# Tuning a helical minibinder against TsaE

A phenylalanine in a surface loop marks this site on TsaE, a tRNA threonylcarbamoyladenosine biosynthesis protein from the Patescibacteria group. Beside it lie strands and an arginine-bearing helix, which our 71-residue minibinder meets with its second and third helices.

Target: MKKILNSPIETEEFGWEFAQTLKTRQDTATIVALEGNLGSGKTTFVQAVAKALGVKEHLTSPTFVIMKPYELHDQLFKRLIHVDAYRLKHGEELTRLAWPRYANDPGNIIFIEWPEHVADILPADAKKIALTFIDEHTRGIEL

Starting binder: MSKPEVYMKIAEYLVDEAGDDVSLSELFDIAEEFLEEIAEYLDPEDIFELTIAFFERAFRKLREREEARRR

This is the structural model for those sequences.
Amino acid sequence: MKKILNSPIETEEFGWEFAQTLKTRQDTATIVALEGNLGSGKTTFVQAVAKALGVKEHLTSPTFVIMKPYELHDQLFKRLIHVDAYRLKHGEELTRLAWPRYANDPGNIIFIEWPEHVADILPADAKKIALTFIDEHTRGIEL
Amino acid sequence: MSKPEVYMKIAEYLVDEAGDDVSLSELFDIAEEFLEEIAEYLDPEDIFELTIAFFERAFRKLREREEARRR
């Protein structure tokens, strides 16, 4: 499925719609892999979904801490984990940051920016979303 | 003092100075800002090891909070 998001409002609306499709898994976290170059709207999309899941804090990409948890309340998931793998070279680095603890908890929804840098530890059935920069106000999104 | 011991002391300082009332995401924001400020003074490997130490201390604080809530 391909869509064009013509404004920040459309990104928020799509983030809300995407949040409604999410389901918990039995034994492992739900993982959403966000592909796209710098400026393609990956963090903005995570912000939109996080807002739909009740996150009140302003969400920014966790460039240095790599994995940043947000507690959720009265939601299907107990935590949203925002991962920025930009500075990583392979998945063993996430393992050293306690990735298995988050990935093996079905209460977690995990969004990973730059998933290609840690592809070796991602499950084959991770949800894949590709974002593209079209122009200042417009992004493409492919599911 | 070894590098791992120094990194754990720094992580303890960051987590303890944040106090007991900060949310988990706020605690990680404090660490993010600190790591960003010092990134130009340390090799990437050292920054990563400090981040690991921070995770270890932060998870200990989370466990302590969960135990306190059961009482």
């Amino acid at each position: 499925m391909k869509k064009i998001l013509n404004s920040p409002i459309e990104t928020e609306e799509f983030g809300w719609e995407f949040a409604q499709t999410l389901k918990t898994r039995q034994d492992t976290a739900t993982i959403v892999a966000l592909e796209g170059n710098l400026g393609s709207g990956k963090t903005t999309f995570v912000q939109a979904v996080a807002k739909a899941l009740g996150v009140k804090e302003h969400l920014t990409s966790p460039t240095f801490v790599i994995m940043k948890p947000y507690e959720l309340h009265d939601q299907l998931f107990k935590r949203l984990i925002h991962v920025d793998a930009y500075r990583l070279k392979h998945g063993e680095e996430l393992t050293r940051l306690a990735w298995p603890r988050y990935a093996n908890d079905p209460g977690n929804i995990i969004f990973i920016e730059w998933p290609e840098h840690v592809a070796d530890i991602l499950p084959a059935d991770a949800k894949k979303i590709a974002l593209t920069f079209i122009d200042e106000h417009t992004r493409g999104i492919e599911l | 003092m070894s590098k791992p011991e120094v990194y754990m002391k720094i992580a303890e300082y960051l987590v303890d100075e944040a106090g007991d009332d900060v949310s988990l995401s706020e605690l990680f924001d404090i660490a993010e800002e600190f790591l960003e400020e010092i990134a130009e003074y340390l090799d990437p490997e050292d920054i990563f090891e400090l981040t690991i130490a921070f995770f270890e201390r932060a998870f200990r604080k989370l466990r302590e909070r969960e135990e306190a809530r059961r009482r």

All structures and effects here come from computation, not experiment. Substitutions are always in the binder, and each mutant is built on the baseline, the best design so far.

## 1. E32L

The predicted binding outlook for E32L is strongly negative. Binder Glu32 hydrogen-bonds to the backbone of target Thr63, Phe64 and Val65. Leucine cannot make these bonds, which probably explains why the mutant finds no reliable binding position.

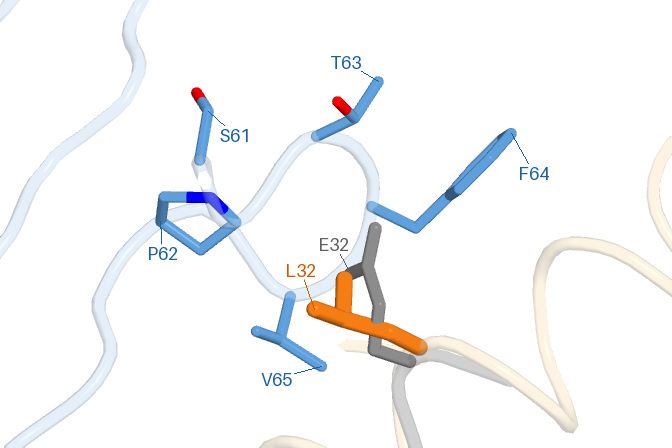
E32L overlaid on the baseline pose near target Ser61 to Val65, with the old side chain gray, the new one orange and the target blue. These views use one predicted model apiece and draw its polar contacts as dashes; the text follows the consensus of the predictions, so the two can differ.

## 2. S25P, E32D, L35Y

Computed against the baseline, this mutant is strongly negative for binding. The shorter Asp32 still bonds to the backbone of target Phe64 and Val65 but misses Thr63. Pro25 gives up serine's hydrogen bond to target Glu57, while Tyr35 rests on Phe64 as leucine did. Either loss could contribute.

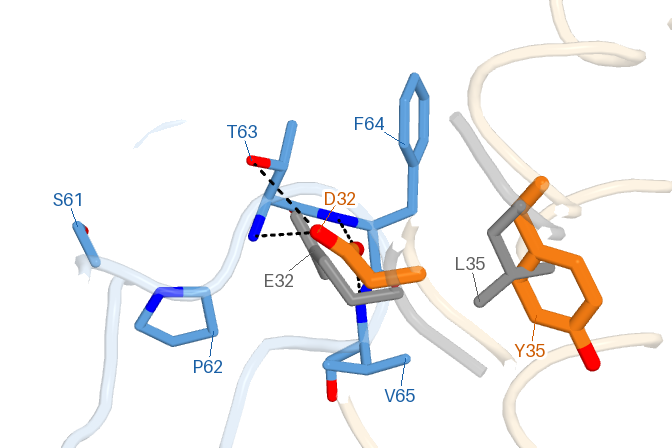
E32D and L35Y beside target Ser61 to Val65.

## 3. F28Q, L35T, F55R

In summary, the prediction for this trio is a setback. Gln28 bonds to the backbone of target Met67 but loses phenylalanine's contact with Val65 and Pro69. Thr35 stays on target Phe64. Arg55 bonds to the backbone of target Leu97 yet brings positive charge near Arg101. The new bonds apparently fail to repay lost packing and repulsion.

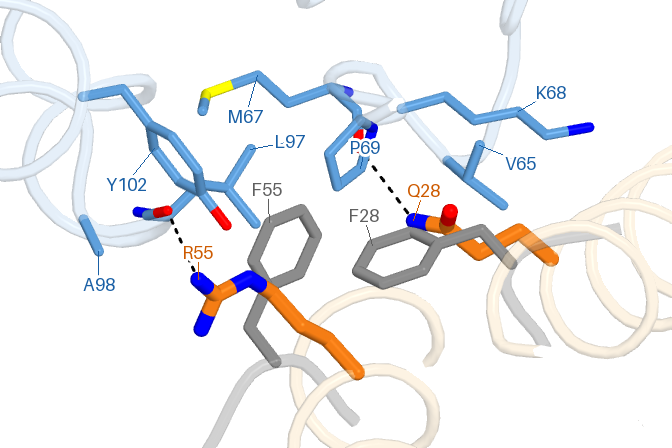
F28Q and F55R with target Val65, Met67, Pro69 and Leu97.

## 4. L35F, E36V, T51L

This mutant is predicted to bind far more weakly than the baseline, and no dependable complex emerges. Binder Leu35 and Glu36 originally lie against target Phe64, and Thr51 against Val65 and Leu97. Larger side chains at 35 and 51 may crowd the loop, but the three effects cannot be separated.

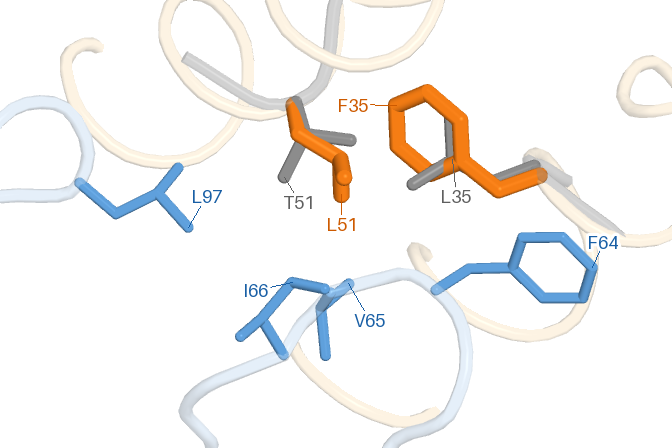
T51L and L35F overlaid on the baseline pose near target Phe64, Val65 and Leu97.

## 5. F48Y

Our model suggests that F48Y leaves recognition of the target about the same. Tyrosine keeps the ring's contacts with target Glu93, Arg96 and Leu97, reaches Ile66 and hydrogen-bonds to the Glu93 backbone. These additions bring no clear gain.

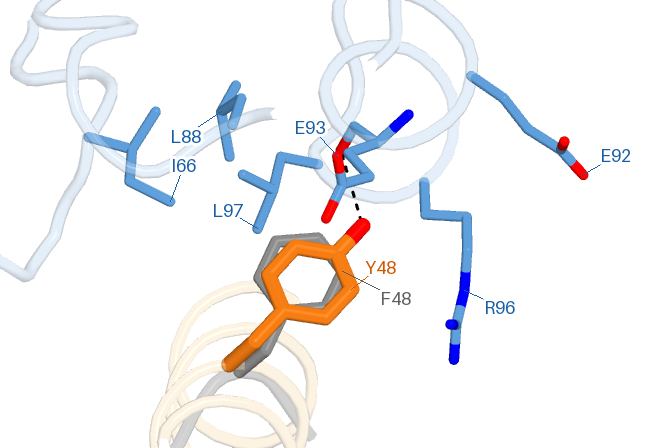
F48Y among target Ile66, Glu93, Arg96 and Leu97.

## 6. I52L

The computed outlook for I52L is neutral. Isoleucine leans on target Arg96, and leucine also touches Leu97. Either hydrophobic shape seems to serve.

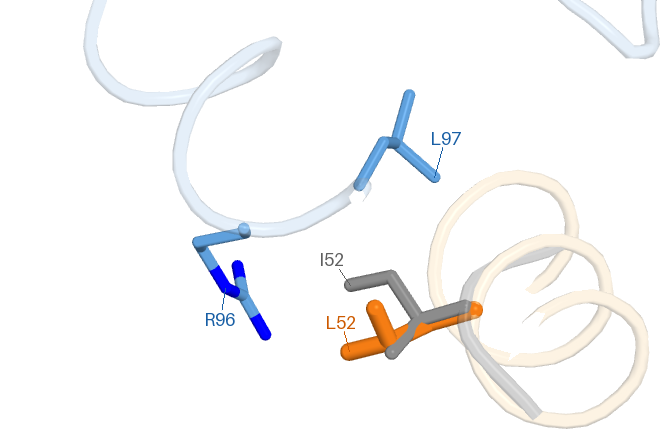
I52L beside target Arg96 and Leu97.

## 7. E66Q

Computed against the baseline, E66Q is flat for binding. Glutamine loses the salt bridge to target Arg79 and has no lasting contact, so that pairing appears dispensable.

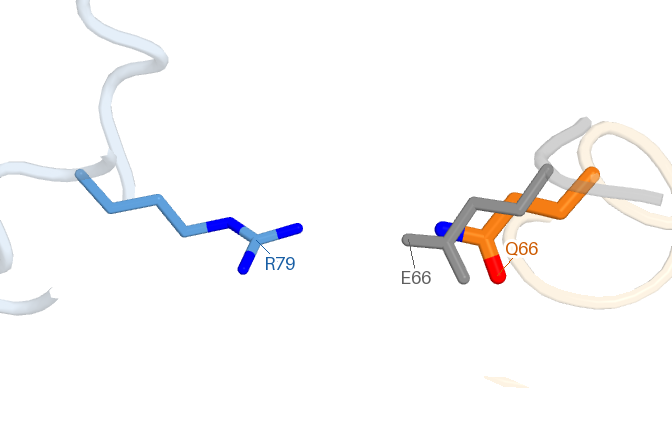
E66Q near target Arg79.

## 8. F48M, F55V, F59L

The prediction for these substitutions is a neutral change. Met48 contacts target Ile66 and Leu97, Val55 retains Leu97, and Leu59 retains only Arg101. Three aromatic rings go without evident cost, suggesting that this patch accepts smaller nonpolar groups.

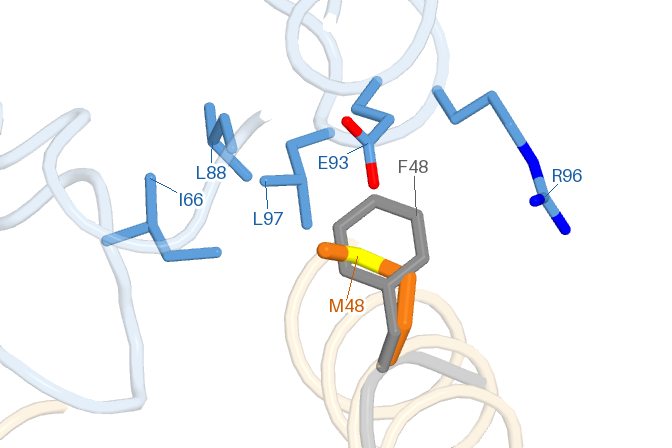
F48M among target Ile66, Glu93, Arg96 and Leu97.

## 9. F28Y, I52R, F59R

Set against the baseline, this mutant is expected to be a much weaker binder. Tyr28 preserves phenylalanine's contacts. Arg52, however, sits near target Arg96, and Arg59 exchanges packing on Ala98, Arg101 and Tyr102 for a like-charge encounter with Arg101. Repulsion is the likeliest explanation.

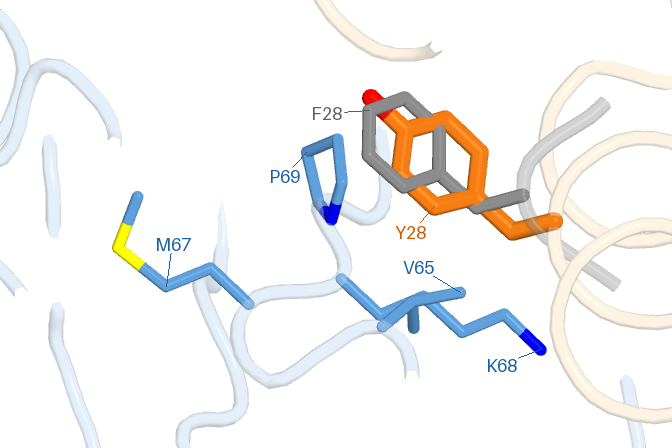
F28Y against target Val65, Lys68 and Pro69.

## 10. S25T, I47T, F48E

Our model suggests that this combination severely hinders recognition. Thr25 bonds to the backbone of target Pro69 instead of to Glu57, and Thr47 loses a marginal contact with Phe64. Glu48 pairs with target Arg96 but approaches the acidic Glu93 and gives up packing on Leu97, plausibly a poor trade.

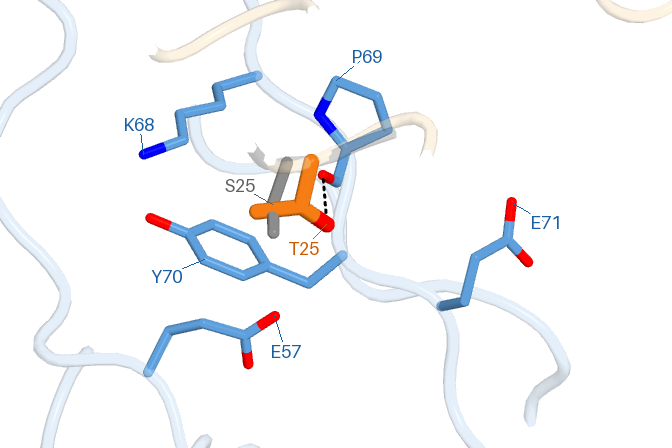
S25T near target Glu57, Pro69 and Tyr70.

## 11. P44D

The predicted outlook for P44D is neutral. Proline has no stable partner on the target, whereas aspartate forms a salt bridge with Arg87. Water may compete for this pair, leaving little net benefit.

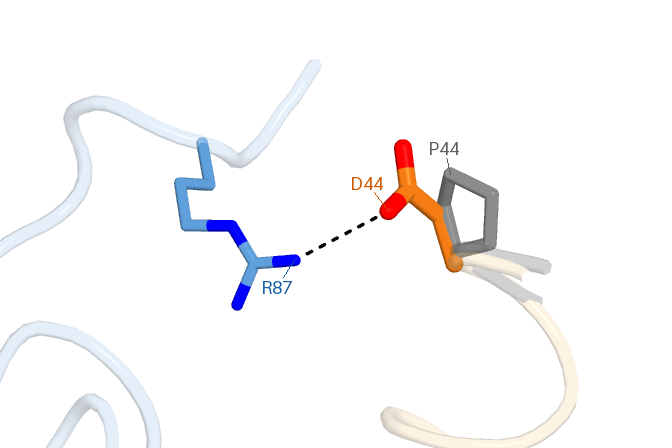
P44D near target Arg87.

## 12. E32I, F48Y, L62V

Computed against the baseline, this mutant is strongly negative for binding. Ile32 touches target Val65 and Lys68 but makes none of glutamate's backbone bonds. Tyr48 repeats its earlier contacts, and Val62 loses only a grazing touch on target Glu71. Since F48Y alone is neutral, E32I is the main suspect.

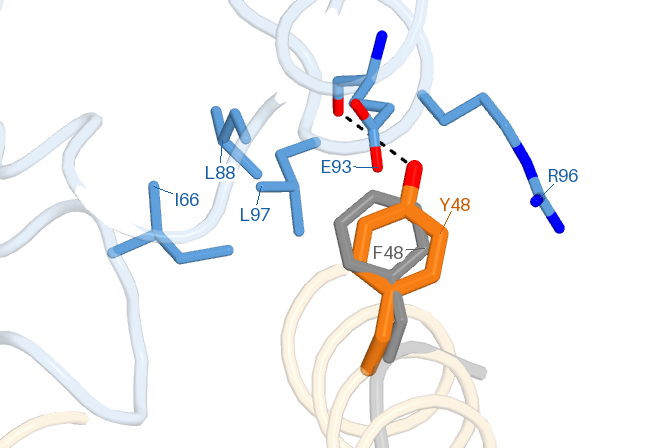
F48Y with target Ile66, Glu93, Arg96 and Leu97.

## 13. S25G

The prediction for S25G is a setback. Serine bonds to target Glu57 and rests on Tyr70, while glycine merely brushes Lys68 and Pro69. This single substitution suggests that the serine matters, although glycine may also loosen the helix.

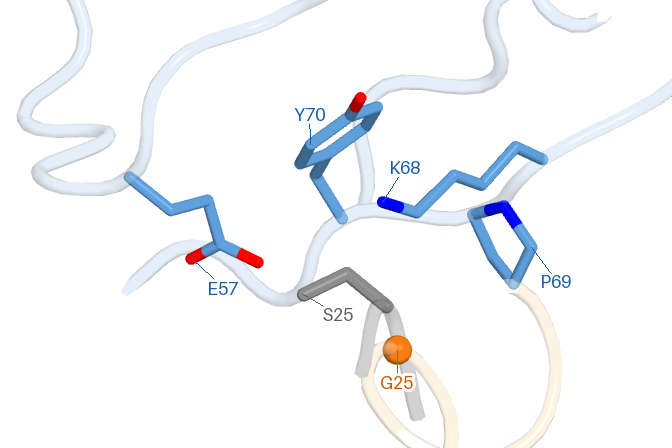
S25G near target Glu57, Lys68, Pro69 and Tyr70.

## 14. L24E

The L24E mutant is predicted to bind far more strongly than the baseline. Leucine contacts only target Pro69. Glutamate keeps that contact, extends to Glu71 and forms a salt bridge with Arg79, while binder Ser25 gains a backbone-to-backbone hydrogen bond with Pro69. These gains apparently outweigh the like charge of Glu71. This mutant becomes the baseline.

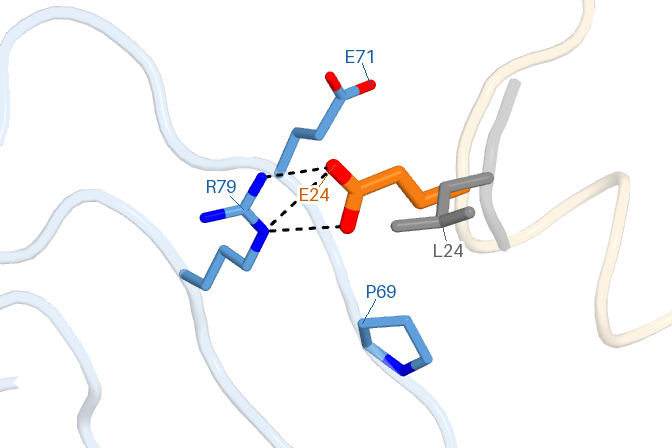
L24E with target Pro69, Glu71 and Arg79.

## 15. S23G, E49Y, F55E

Our model suggests that these substitutions hinder recognition. Gly23 drops faint contacts with target Glu57 and Glu71, and Tyr49 loses the salt bridge to Arg96. Glu55 bonds to the backbone of target Ala98 but leaves Val65 and Met67. Binder Glu24 also loses packing on target Pro69 and Arg79, so the cost may be shared.

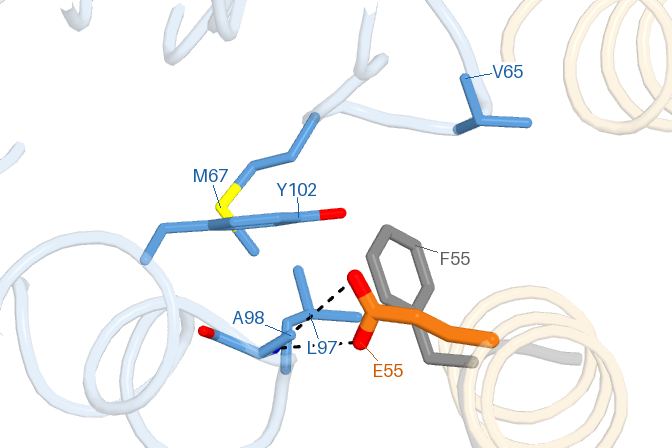
F55E among target Val65, Met67, Leu97 and Ala98.

## 16. P44D

On the baseline carrying Glu24, the computed outlook for P44D is neutral. Aspartate again pairs with target Arg87 where proline had no partner, and again the bridge adds nothing evident.

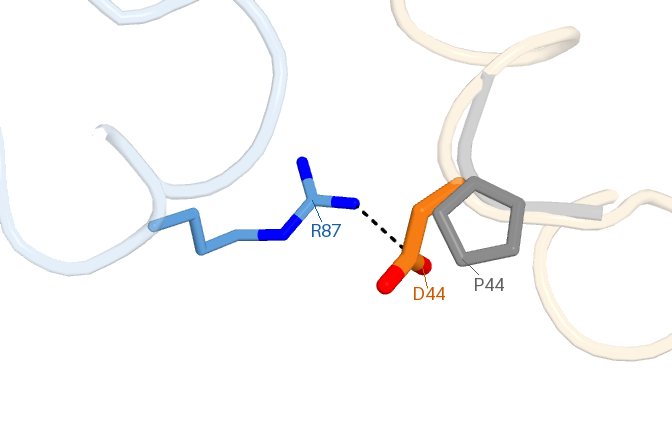
P44D beside target Arg87.

## 17. D29T, E32P, F48L

Computed against the baseline, this mutant is strongly negative for binding, with no trustworthy placement on the target. The substitutions remove Asp29, which pairs with target Lys68, Glu32, which holds the loop backbone, and the ring at 48. Proline may also distort the second helix.

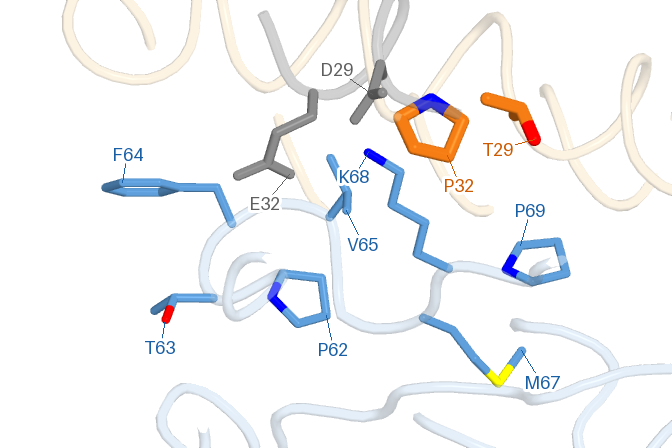
E32P and D29T near target Pro62 to Val65 and Lys68.

## 18. L27A

The prediction for L27A is a large setback, and the complex can no longer be modelled reliably. Binder Leu27 makes no persistent target contact, so the interface does not explain this. It may support the binder's own fold.

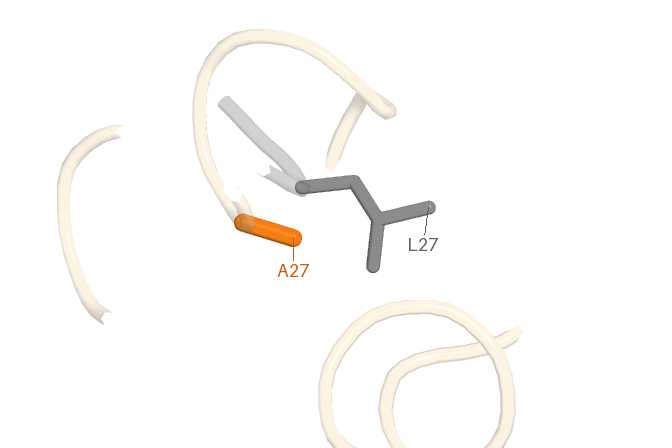
L27A, with no target residue close enough to draw.

## 19. F48Y, F55A, R63D

Set against the baseline, this mutant is predicted to be a stronger binder. Asp63 replaces a like-charge encounter with target Arg101 by a salt bridge. Tyr48 bonds to the backbone of target Glu93, while Ala55 leaves Val65 and Met67 and only skims Leu97. The charge reversal is a plausible cause, but no mutant isolates it. All three substitutions are carried forward.

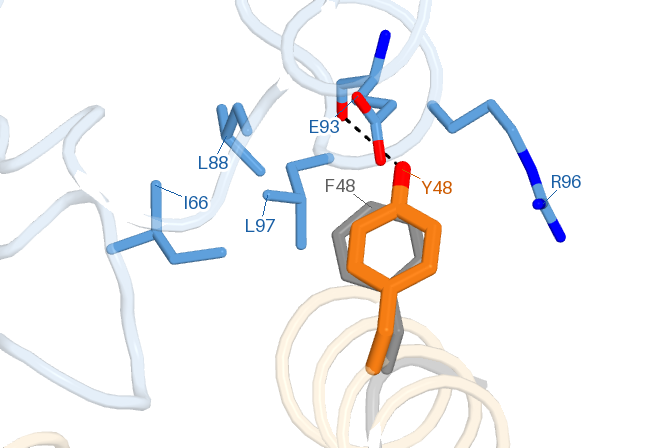
F48Y next to target Ile66, Glu93 and Leu97.

## What the predictions favor

The best design combines L24E, F48Y, F55A and R63D. Its modelled interface is confident, and it is predicted to bind far better than the starting binder.

Final binder: MSKPEVYMKIAEYLVDEAGDDVSESELFDIAEEFLEEIAEYLDPEDIYELTIAFAERAFRKLDEREEARRR

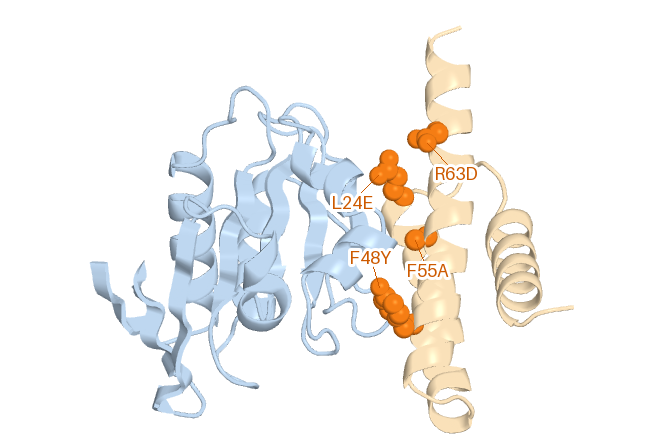
The final complex, with the target pale blue, the binder pale orange and the substituted side chains as orange spheres.

On the binder's second helix, the predictions favor glutamate at 32 to hold the backbone of target Thr63 to Val65, and serine at 25 to bond with Glu57. Every mutant replacing either fares worse. Binder Leu35, Glu36 and Ala39 surround target Phe64, Phe28 covers Val65 and Pro69, and Asp29 pairs with Lys68, though none is tested alone. Leu27 is worth keeping despite its lack of target contacts.

Acidic side chains suit selected target arginines, most clearly Glu24 facing Arg79. Asp63 facing Arg101 and Glu49 facing Arg96 have less direct support, and salt bridges from binder positions 44 and 66 make little difference.

On the third helix, the predictions favor uncharged, largely nonpolar side chains at 48, 52, 55 and 59, around target Leu97, with latitude in size. Avoid charges at these positions, especially arginines facing Arg96 or Arg101, and be wary of adding bulk beside the Phe64 loop.